# Fitting a nanobody to a plasmid stabilization protein

This site asks a binder to cover greasy side chains and satisfy charged ones on the same small surface. Burying a nonpolar group is usually favorable, but stripping water from the charge beside it is costly unless a partner takes the water's place. The target is a plasmid stabilization protein from unclassified Elusimicrobiota, possibly a single domain of it.

Target sequence: MPSRGLFFSPRSRRDLKALSRRDQEAILSDIESLASGAGLPAPPKVRKLKNVPNLHRLRTGDYRTIFRLTPGGIFILRVVPRKEFERALSRLWT

Starting nanobody: QVQLVESGGGLVQVGGSLRLSCVVSGSISNYLKQGWYRQAPGKRREMVADIFVVGFTRYAGSVKGRFTISRDNAKKTSYLQMNNVKPEDTGVYYCRLFNGRSYWGQGTQVTVSS

Predicted starting complex, target first:
Amino acid sequence: MPSRGLFFSPRSRRDLKALSRRDQEAILSDIESLASGAGLPAPPKVRKLKNVPNLHRLRTGDYRTIFRLTPGGIFILRVVPRKEFERALSRLWT
Amino acid sequence: QVQLVESGGGLVQVGGSLRLSCVVSGSISNYLKQGWYRQAPGKRREMVADIFVVGFTRYAGSVKGRFTISRDNAKKTSYLQMNNVKPEDTGVYYCRLFNGRSYWGQGTQVTVSS
């Protein structure tokens, strides 16, 4: 599991760059921990999303990182404020 | 297979400057960060500087303001510019690439002399 790739979508890169230094550091540190671990952290830190295979969200303070876990690796799709999470999630499925 | 090769280590006088380089070879298209770590005799290996794929940089408090990490994307090379070096900067410097797995170079010795 730890030997898998870690990918950032173009949108997730823009999401991160728009954040404060403090928030970027916290989120990137959590992503590093996610990629290093033998398994996913338990709720409420990481939660598998209903009705979508291999789609999860990582909680870092007021932010949510939406990622897909596949045999090929961890794909970071979006990094959004908690209040925008449901909108961001719905747009990934349209 | 990914390989990391450091260069640029050596002797440097207190207050001087030195630039370390780390060339990444092999097939790697995705990663979270590259970084520099160091280990002095009898001490644990410690983080010195990280540069994340999104451009964010992070430094150990002891080197902040004196060291600068940078990356040349075209050459797949990271650099550690060490300015105003101090005796406590002496150690073996390792570059690291992290993509869910850590890849390490063999290390390059930096020795700060008065």

On the target, strand residues L6, F7 and F8 and helical L28 offer nonpolar surface, among the charges of R13, R21, E25 and E32. The nanobody meets them with its three binding loops, CDR1, CDR2 and CDR3.

Nothing here is measured in a laboratory: structures are computed, and each effect is judged from the predicted interface. Every variant is made from, and compared with, the incumbent, the best design so far. Mutations are always in the binder.

## K33D + F56Y + R58Y + R96Q

Binder K33, R58 and R96, one from each loop, all form salt bridges with target E32, while F56 in CDR2 lies against target R21, Q24, E25 and L28. The modelled interface deteriorates.

The nanobody docks differently, with D33 at target K17 and Q24, Y56 on target F8, L28 and E32, and Y58 on target F7, F8 and R13. Losing the positive charges around E32 probably undermines the original pose, though no mutation is isolated.

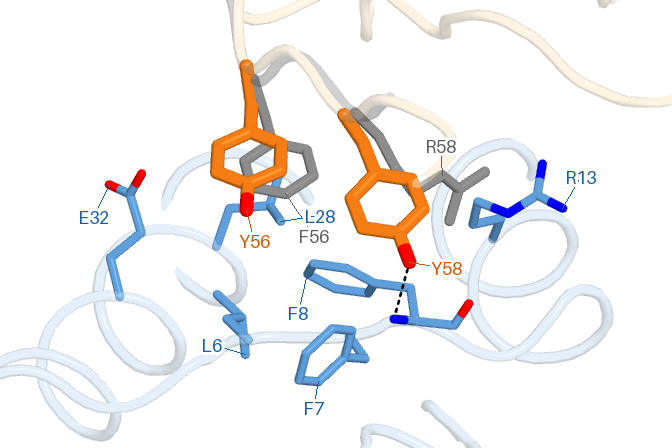
F56Y and R58Y near target F7, F8, R13, L28 and E32, with the old binder laid onto the new pose (old side chains gray, new ones orange, target residues blue). Dashes in these pictures mark polar contacts in a single prediction; the text counts only contacts that most of the models share.

## R58P

Besides pairing with target E32, R58 in CDR2 touches target E25 and hydrogen-bonds to target S29. Proline reduces predicted binding.

P58 makes no lasting contact, binder T57 loses its backbone hydrogen bond to target R21, and binder R101 leaves target S3. Proline removes the charge and may also distort the neighboring backbone.

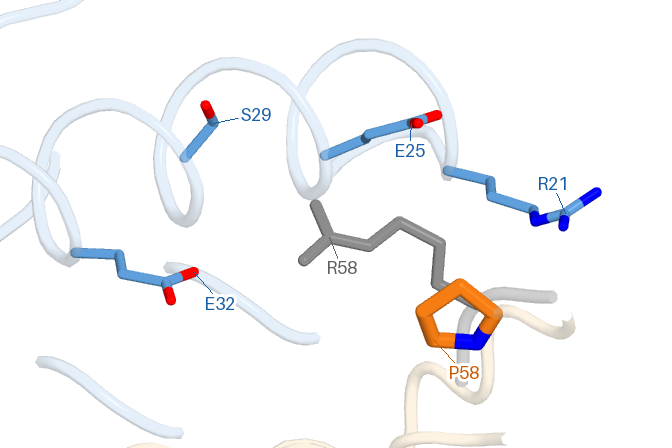
R58P beside target R21, E25, S29 and E32.

## R58S

The same arginine, partner to target E25, S29 and E32, becomes a small polar serine. This variant scores below the incumbent.

It cannot be placed reliably on the target. Since serine lacks proline's backbone restrictions, the likely shared cause is the loss of arginine's reach and charge.

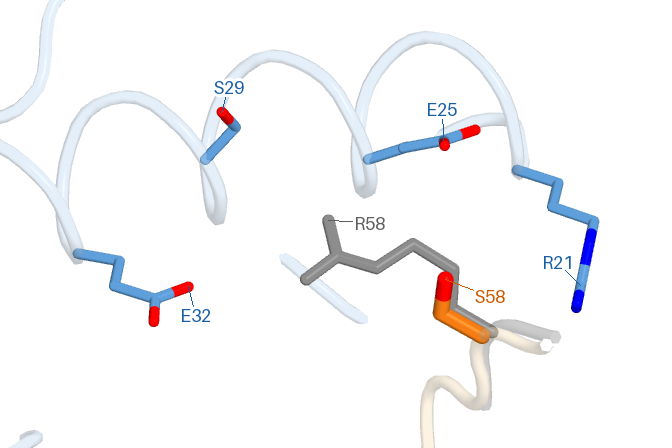
R58S with target R21, E25, S29 and E32.

## N30E

N30 in CDR1 rests on target F7, and glutamate adds length and a negative charge. Predicted binding is essentially unchanged, and the incumbent stays.

E30 still rests on F7, which suggests that this contact does not depend on the amide.

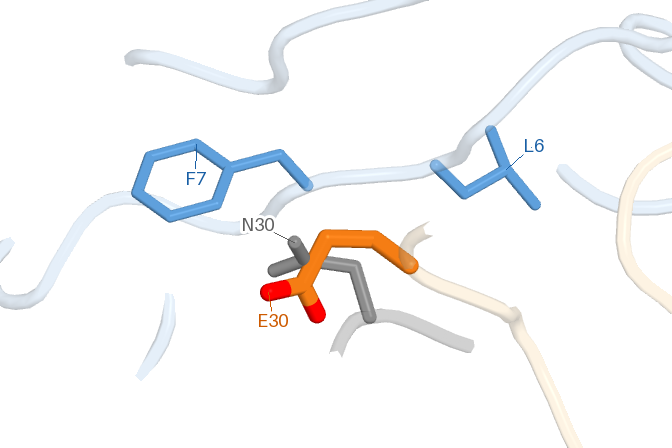
N30E next to target L6 and F7.

## N30D + F56D + F98Y + N99D

N30 touches target F7, and F56 covers the target helix from R21 to L28. In CDR3, F98 contacts target E32, A35 and S36, while N99 grazes target R4, G5 and L6. The combination is predicted to destabilize the complex greatly.

No dependable pose emerges. The new carboxylates may be costly to bury, particularly D56 near target E25 and L28.

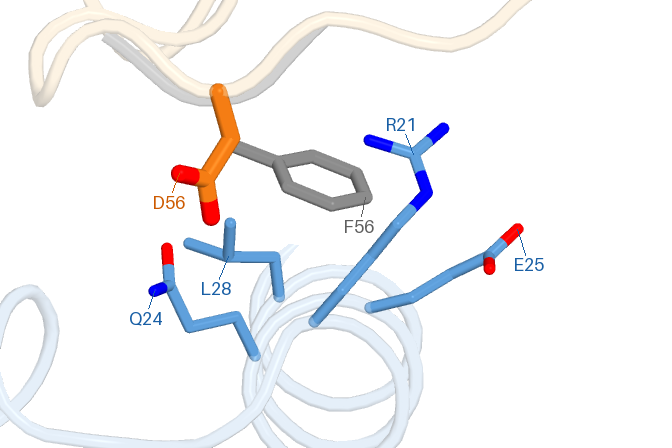
F56D near target R21, Q24, E25 and L28, with the variant laid onto the earlier design's pose.

## F52N + V54P + T57I + N99F

In CDR2, F52 touches target L28, V54 touches target R13 and L28, and the T57 backbone bonds to target R21. N99 skims the target strand. The result is a far poorer predicted binder.

Its placement is uncertain. A polar residue against L28 and a proline within the loop are both plausible causes.

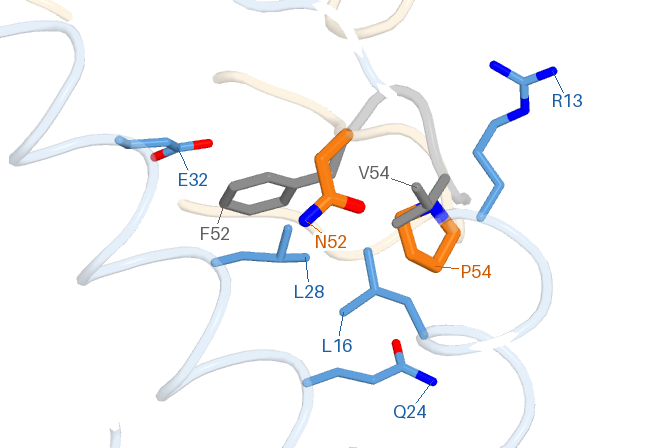
V54P and F52N among target R13, L16, Q24, L28 and E32.

## F98H

Histidine replaces the CDR3 phenyl ring lying on target E32, A35 and S36. Predicted binding is reduced.

H98 keeps no consistent contact, and binder R101 loses target S3. The smaller, more polar ring probably gains less from covering this stretch of helix.

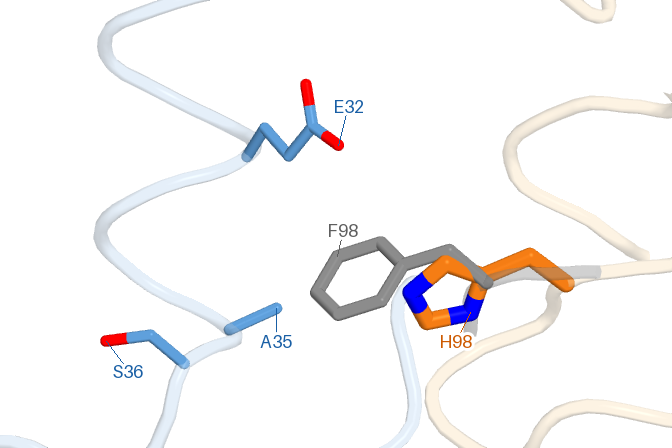
F98H beside target E32, A35 and S36.

## L32M

L32 in CDR1, seated among target L6, F8 and E32, becomes a flexible methionine. The variant scores about level with the incumbent and is not kept.

M32 additionally reaches target L28 and I31, and binder N99 gains a backbone hydrogen bond with target L6. However, binder K33 and V54 lose some packing, and R58 loses its bond to target S29. The gains and losses may cancel.

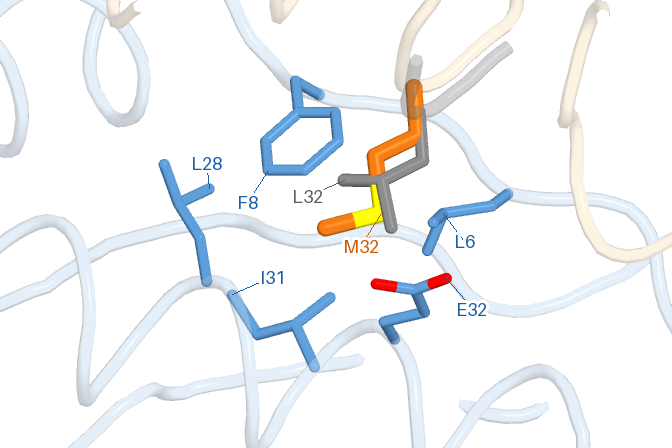
L32M among target L6, F8, L28, I31 and E32.

## Y31W + F52Y + V53Y + N99D

Y31 in CDR1 and N99 only brush the target strand, whereas F52 meets target L28 and V53 meets target F8. Together these mutations are predicted to destabilize the complex.

Without a reliable pose the cause is unclear, although the larger aromatics may crowd the nonpolar patch.

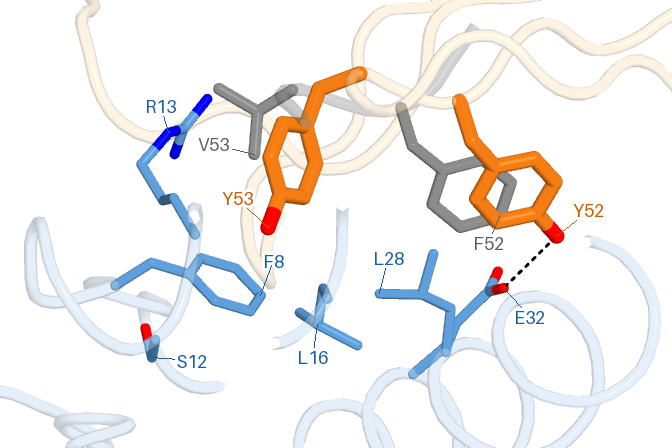
V53Y and F52Y near target F8, R13, L16, L28 and E32.

## K33R + R58I + F98W + G100S

K33 and R58 pair with target E32, F98 lies against it, and G100 in CDR3 sits lightly by target R4 and A35. The modelled interface deteriorates sharply.

The nanobody finds no convincing position. Removing a charge while enlarging other side chains around E32 may disrupt the whole cluster.

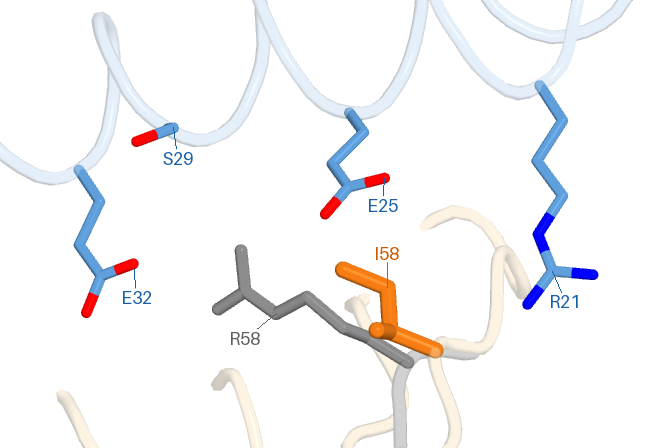
R58I with target R21, E25, S29 and E32.

## F52L + F56W + R58S + N99Q

F52, F56 and R58 line the target helix from R21 to E32, and N99 just reaches the target strand. This variant scores far below the incumbent.

Its pose is unresolved. R58S alone costs less, so the other mutations probably add to the damage.

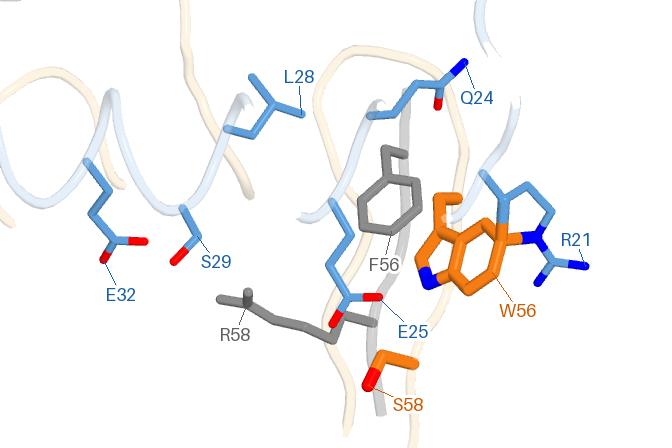
F56W and R58S along target R21, Q24, E25, L28, S29 and E32.

## G100L

G100, lacking a side chain, makes only glancing contact with target R4 and A35. With leucine here the modelled interface improves, and this variant becomes the incumbent.

L100 settles against target R4, G5 and A35, and binder N99 now hydrogen-bonds to the backbone of target R4 and L6. Binder F98 loses contact with target E32, as does R101 with target S3. Leucine likely fills unused space between strand and helix, and may steady the loop.

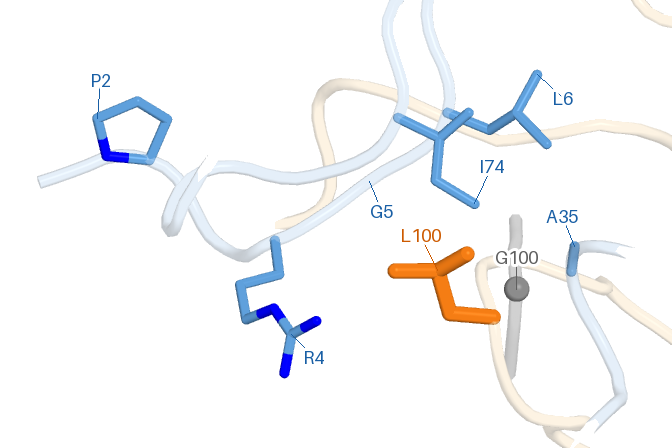
G100L among target P2, R4, G5, L6, A35 and I74.

## I28L + S29H + Y31A + R58Y

In CDR1, I28 has no regular target contact, while S29 and Y31 graze target S3 and L6 respectively. R58 bonds to target S29 and E32. Predicted binding falls far below that of the G100L incumbent.

No trustworthy pose results. Losing the R58 salt bridge is a likely contributor, but the CDR1 mutations may matter too.

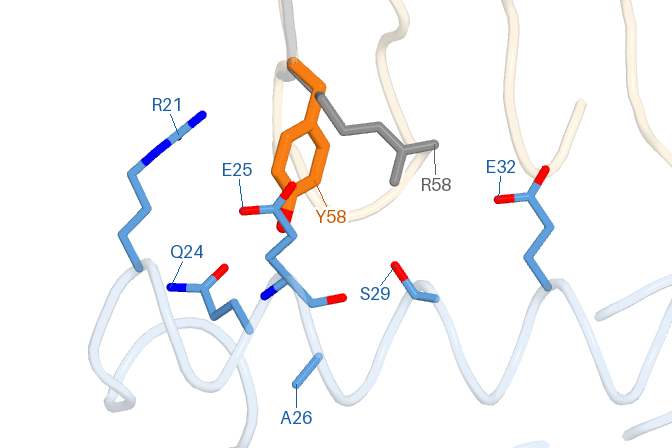
R58Y near target R21, E25, S29 and E32, with the variant laid onto the earlier design's pose.

## Y31M + F56D + T57S + L100V

Y31 brushes target L6, F56 and T57 hold the target helix near R21, and L100 covers target R4, G5 and A35. This is a much poorer predicted binder.

Its contacts cannot be assigned. Aspartate at position 56 is again suspect, and valine may be too short to replace leucine, but neither is tested alone.

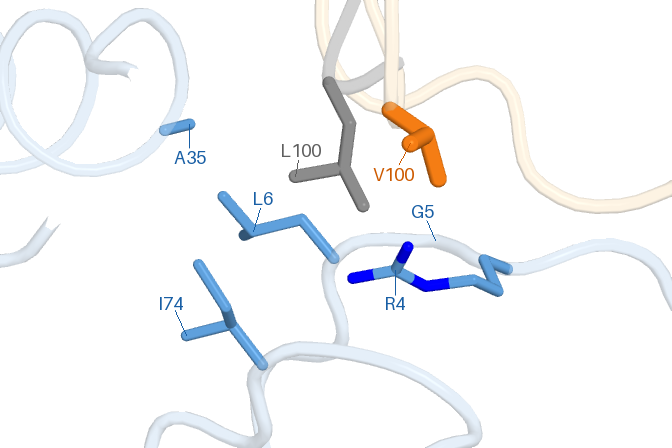
L100V near target R4, G5, L6, A35 and I74, with the variant laid onto the earlier design's pose.

## S29Y + N30F + R58K + F98H

Binder S29 skims target S3, and N30 touches target F7. R58 bonds to target S29 and E32, and F98 covers target A35 and S36. Predicted binding is greatly reduced.

The docking is ambiguous. F98H is unfavorable alone in the starting design, so this variant cannot tell us whether lysine can stand in for arginine.

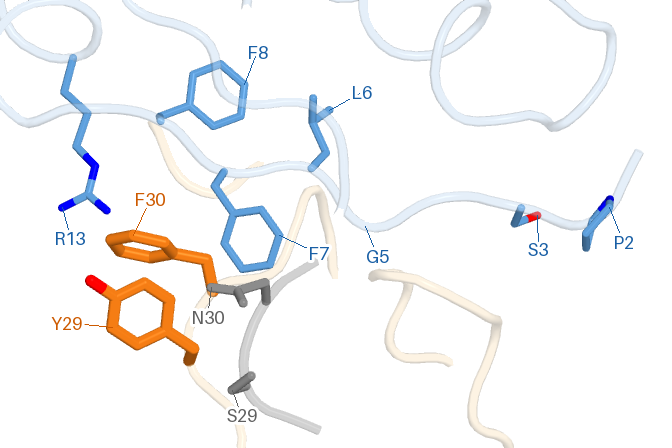
N30F and S29Y beside target S3, G5, L6, F7 and F8.

## I28Y

I28 in CDR1, which has no persistent contact with the target, becomes tyrosine. The variant scores below the incumbent.

Y28 does not engage the target either, while binder N99 trades its hydrogen bond to target R4 for packing on target G5. These contacts do not clearly explain the result; an indirect effect on loop shape is possible.

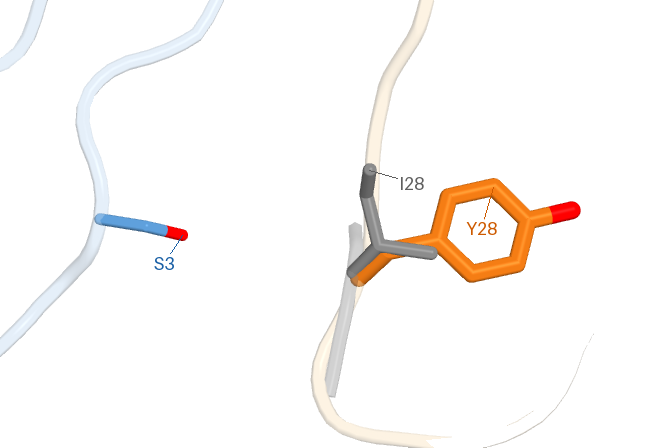
I28Y with target S3.

## S29R + N30F + V54L + F56H

Binder S29 and N30 lie by target S3 and F7. In this incumbent V54 contacts target F8, L16 and L28, and F56 spans target R21, Q24, E25 and L28. The set is predicted to destabilize the complex severely.

No pose is well supported. Added bulk in CDR1 or a poorer fit in CDR2 could be responsible.

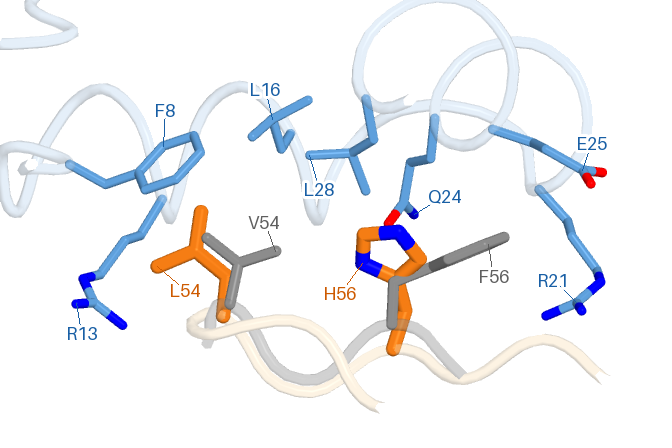
V54L and F56H near target F8, L16, R21, Q24, E25 and L28, with the variant laid onto the earlier design's pose.

## N30S + V53I + V54I + F56L

N30 touches target F7, and V53 touches target F8 while its backbone bonds to target R13. V54 meets target F8, L16 and L28, and F56 covers target R21, Q24, E25 and L28. Predicted binding is improved, and all four mutations join G100L in the incumbent.

S30 keeps target F7 and hydrogen-bonds to the backbone of target L6. I53 lies against target F8 and R13, I54 reaches target R13, L16, K17, Q24 and L28, and L56 retains target R21, Q24 and E25. Binder N99 gains packing on the strand but loses its bond to target R4, and R58 loses its bond to target S29. Slightly larger branched side chains may fill the space between the helices better, though the credit belongs to the set.

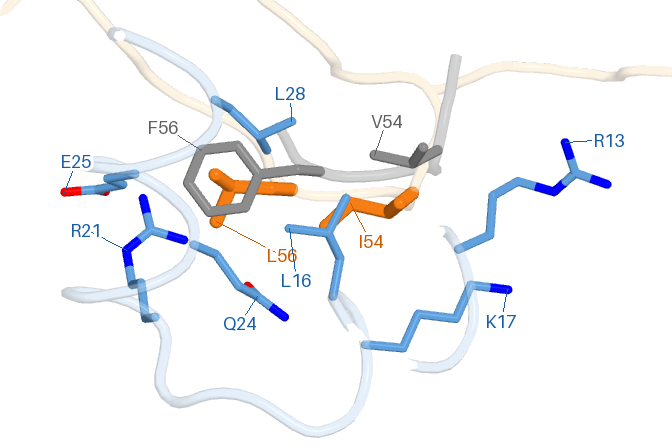
V54I and F56L among target R13, L16, K17, R21, Q24, E25 and L28.

## L32H

Histidine replaces the CDR1 leucine nestled against target L6, F8 and E32. The modelled interface deteriorates greatly, so leucine stays.

H32 still touches target L6 and F8 and even hydrogen-bonds to target E32. Binder F52 and L56 gain some packing, but S30 loses its bond to target L6, F98 leaves target A35, and N99 leaves target G5. As methionine is tolerated here in the starting design, the likely problem is burying a polar ring in a nonpolar site, a cost the new hydrogen bond does not repay.

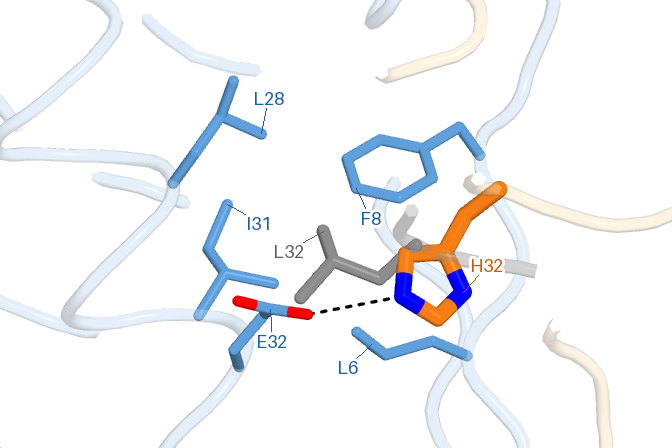
L32H among target L6, F8, L28, I31 and E32.

## The final design: N30S + V53I + V54I + F56L + G100L

The best design is a far better predicted binder than the starting nanobody, although confidence in its modelled interface is only moderate.

Final sequence: QVQLVESGGGLVQVGGSLRLSCVVSGSISSYLKQGWYRQAPGKRREMVADIFIIGLTRYAGSVKGRFTISRDNAKKTSYLQMNNVKPEDTGVYYCRLFNLRSYWGQGTQVTVSS

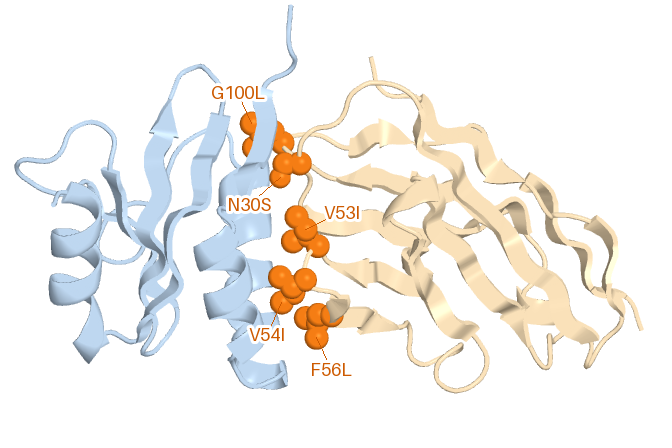
The whole final complex, with the target pale blue, the binder pale orange and side chains that differ from the start as orange spheres.

## What this target wants from a binder

The predictions favor positive charge at target E32, supplied by binder K33 and R58. The evidence is strongest for R58, where both single replacements reduce predicted binding; K33 changes only alongside other residues.

Around those salt bridges they favor nonpolar side chains: leucine or methionine at binder position 32 against target L6 and F8, phenylalanine at 98 over target A35 and S36, and leucine at 100 between strand and helix. In CDR2, F52 stays on target L28, and aliphatic I53, I54 and L56 are favored as a group with S30 in CDR1. Binder S30 and N99 provide small polar groups that hydrogen-bond to the target backbone at L6.

The predictions disfavor histidine at binder positions 32 and 98, losing the charge at 58, and tyrosine at 28, even though that position makes no steady contact. Aspartate at 56 and phenylalanine at 30 are also suspect, but they appear only in combinations, so their individual costs are unknown.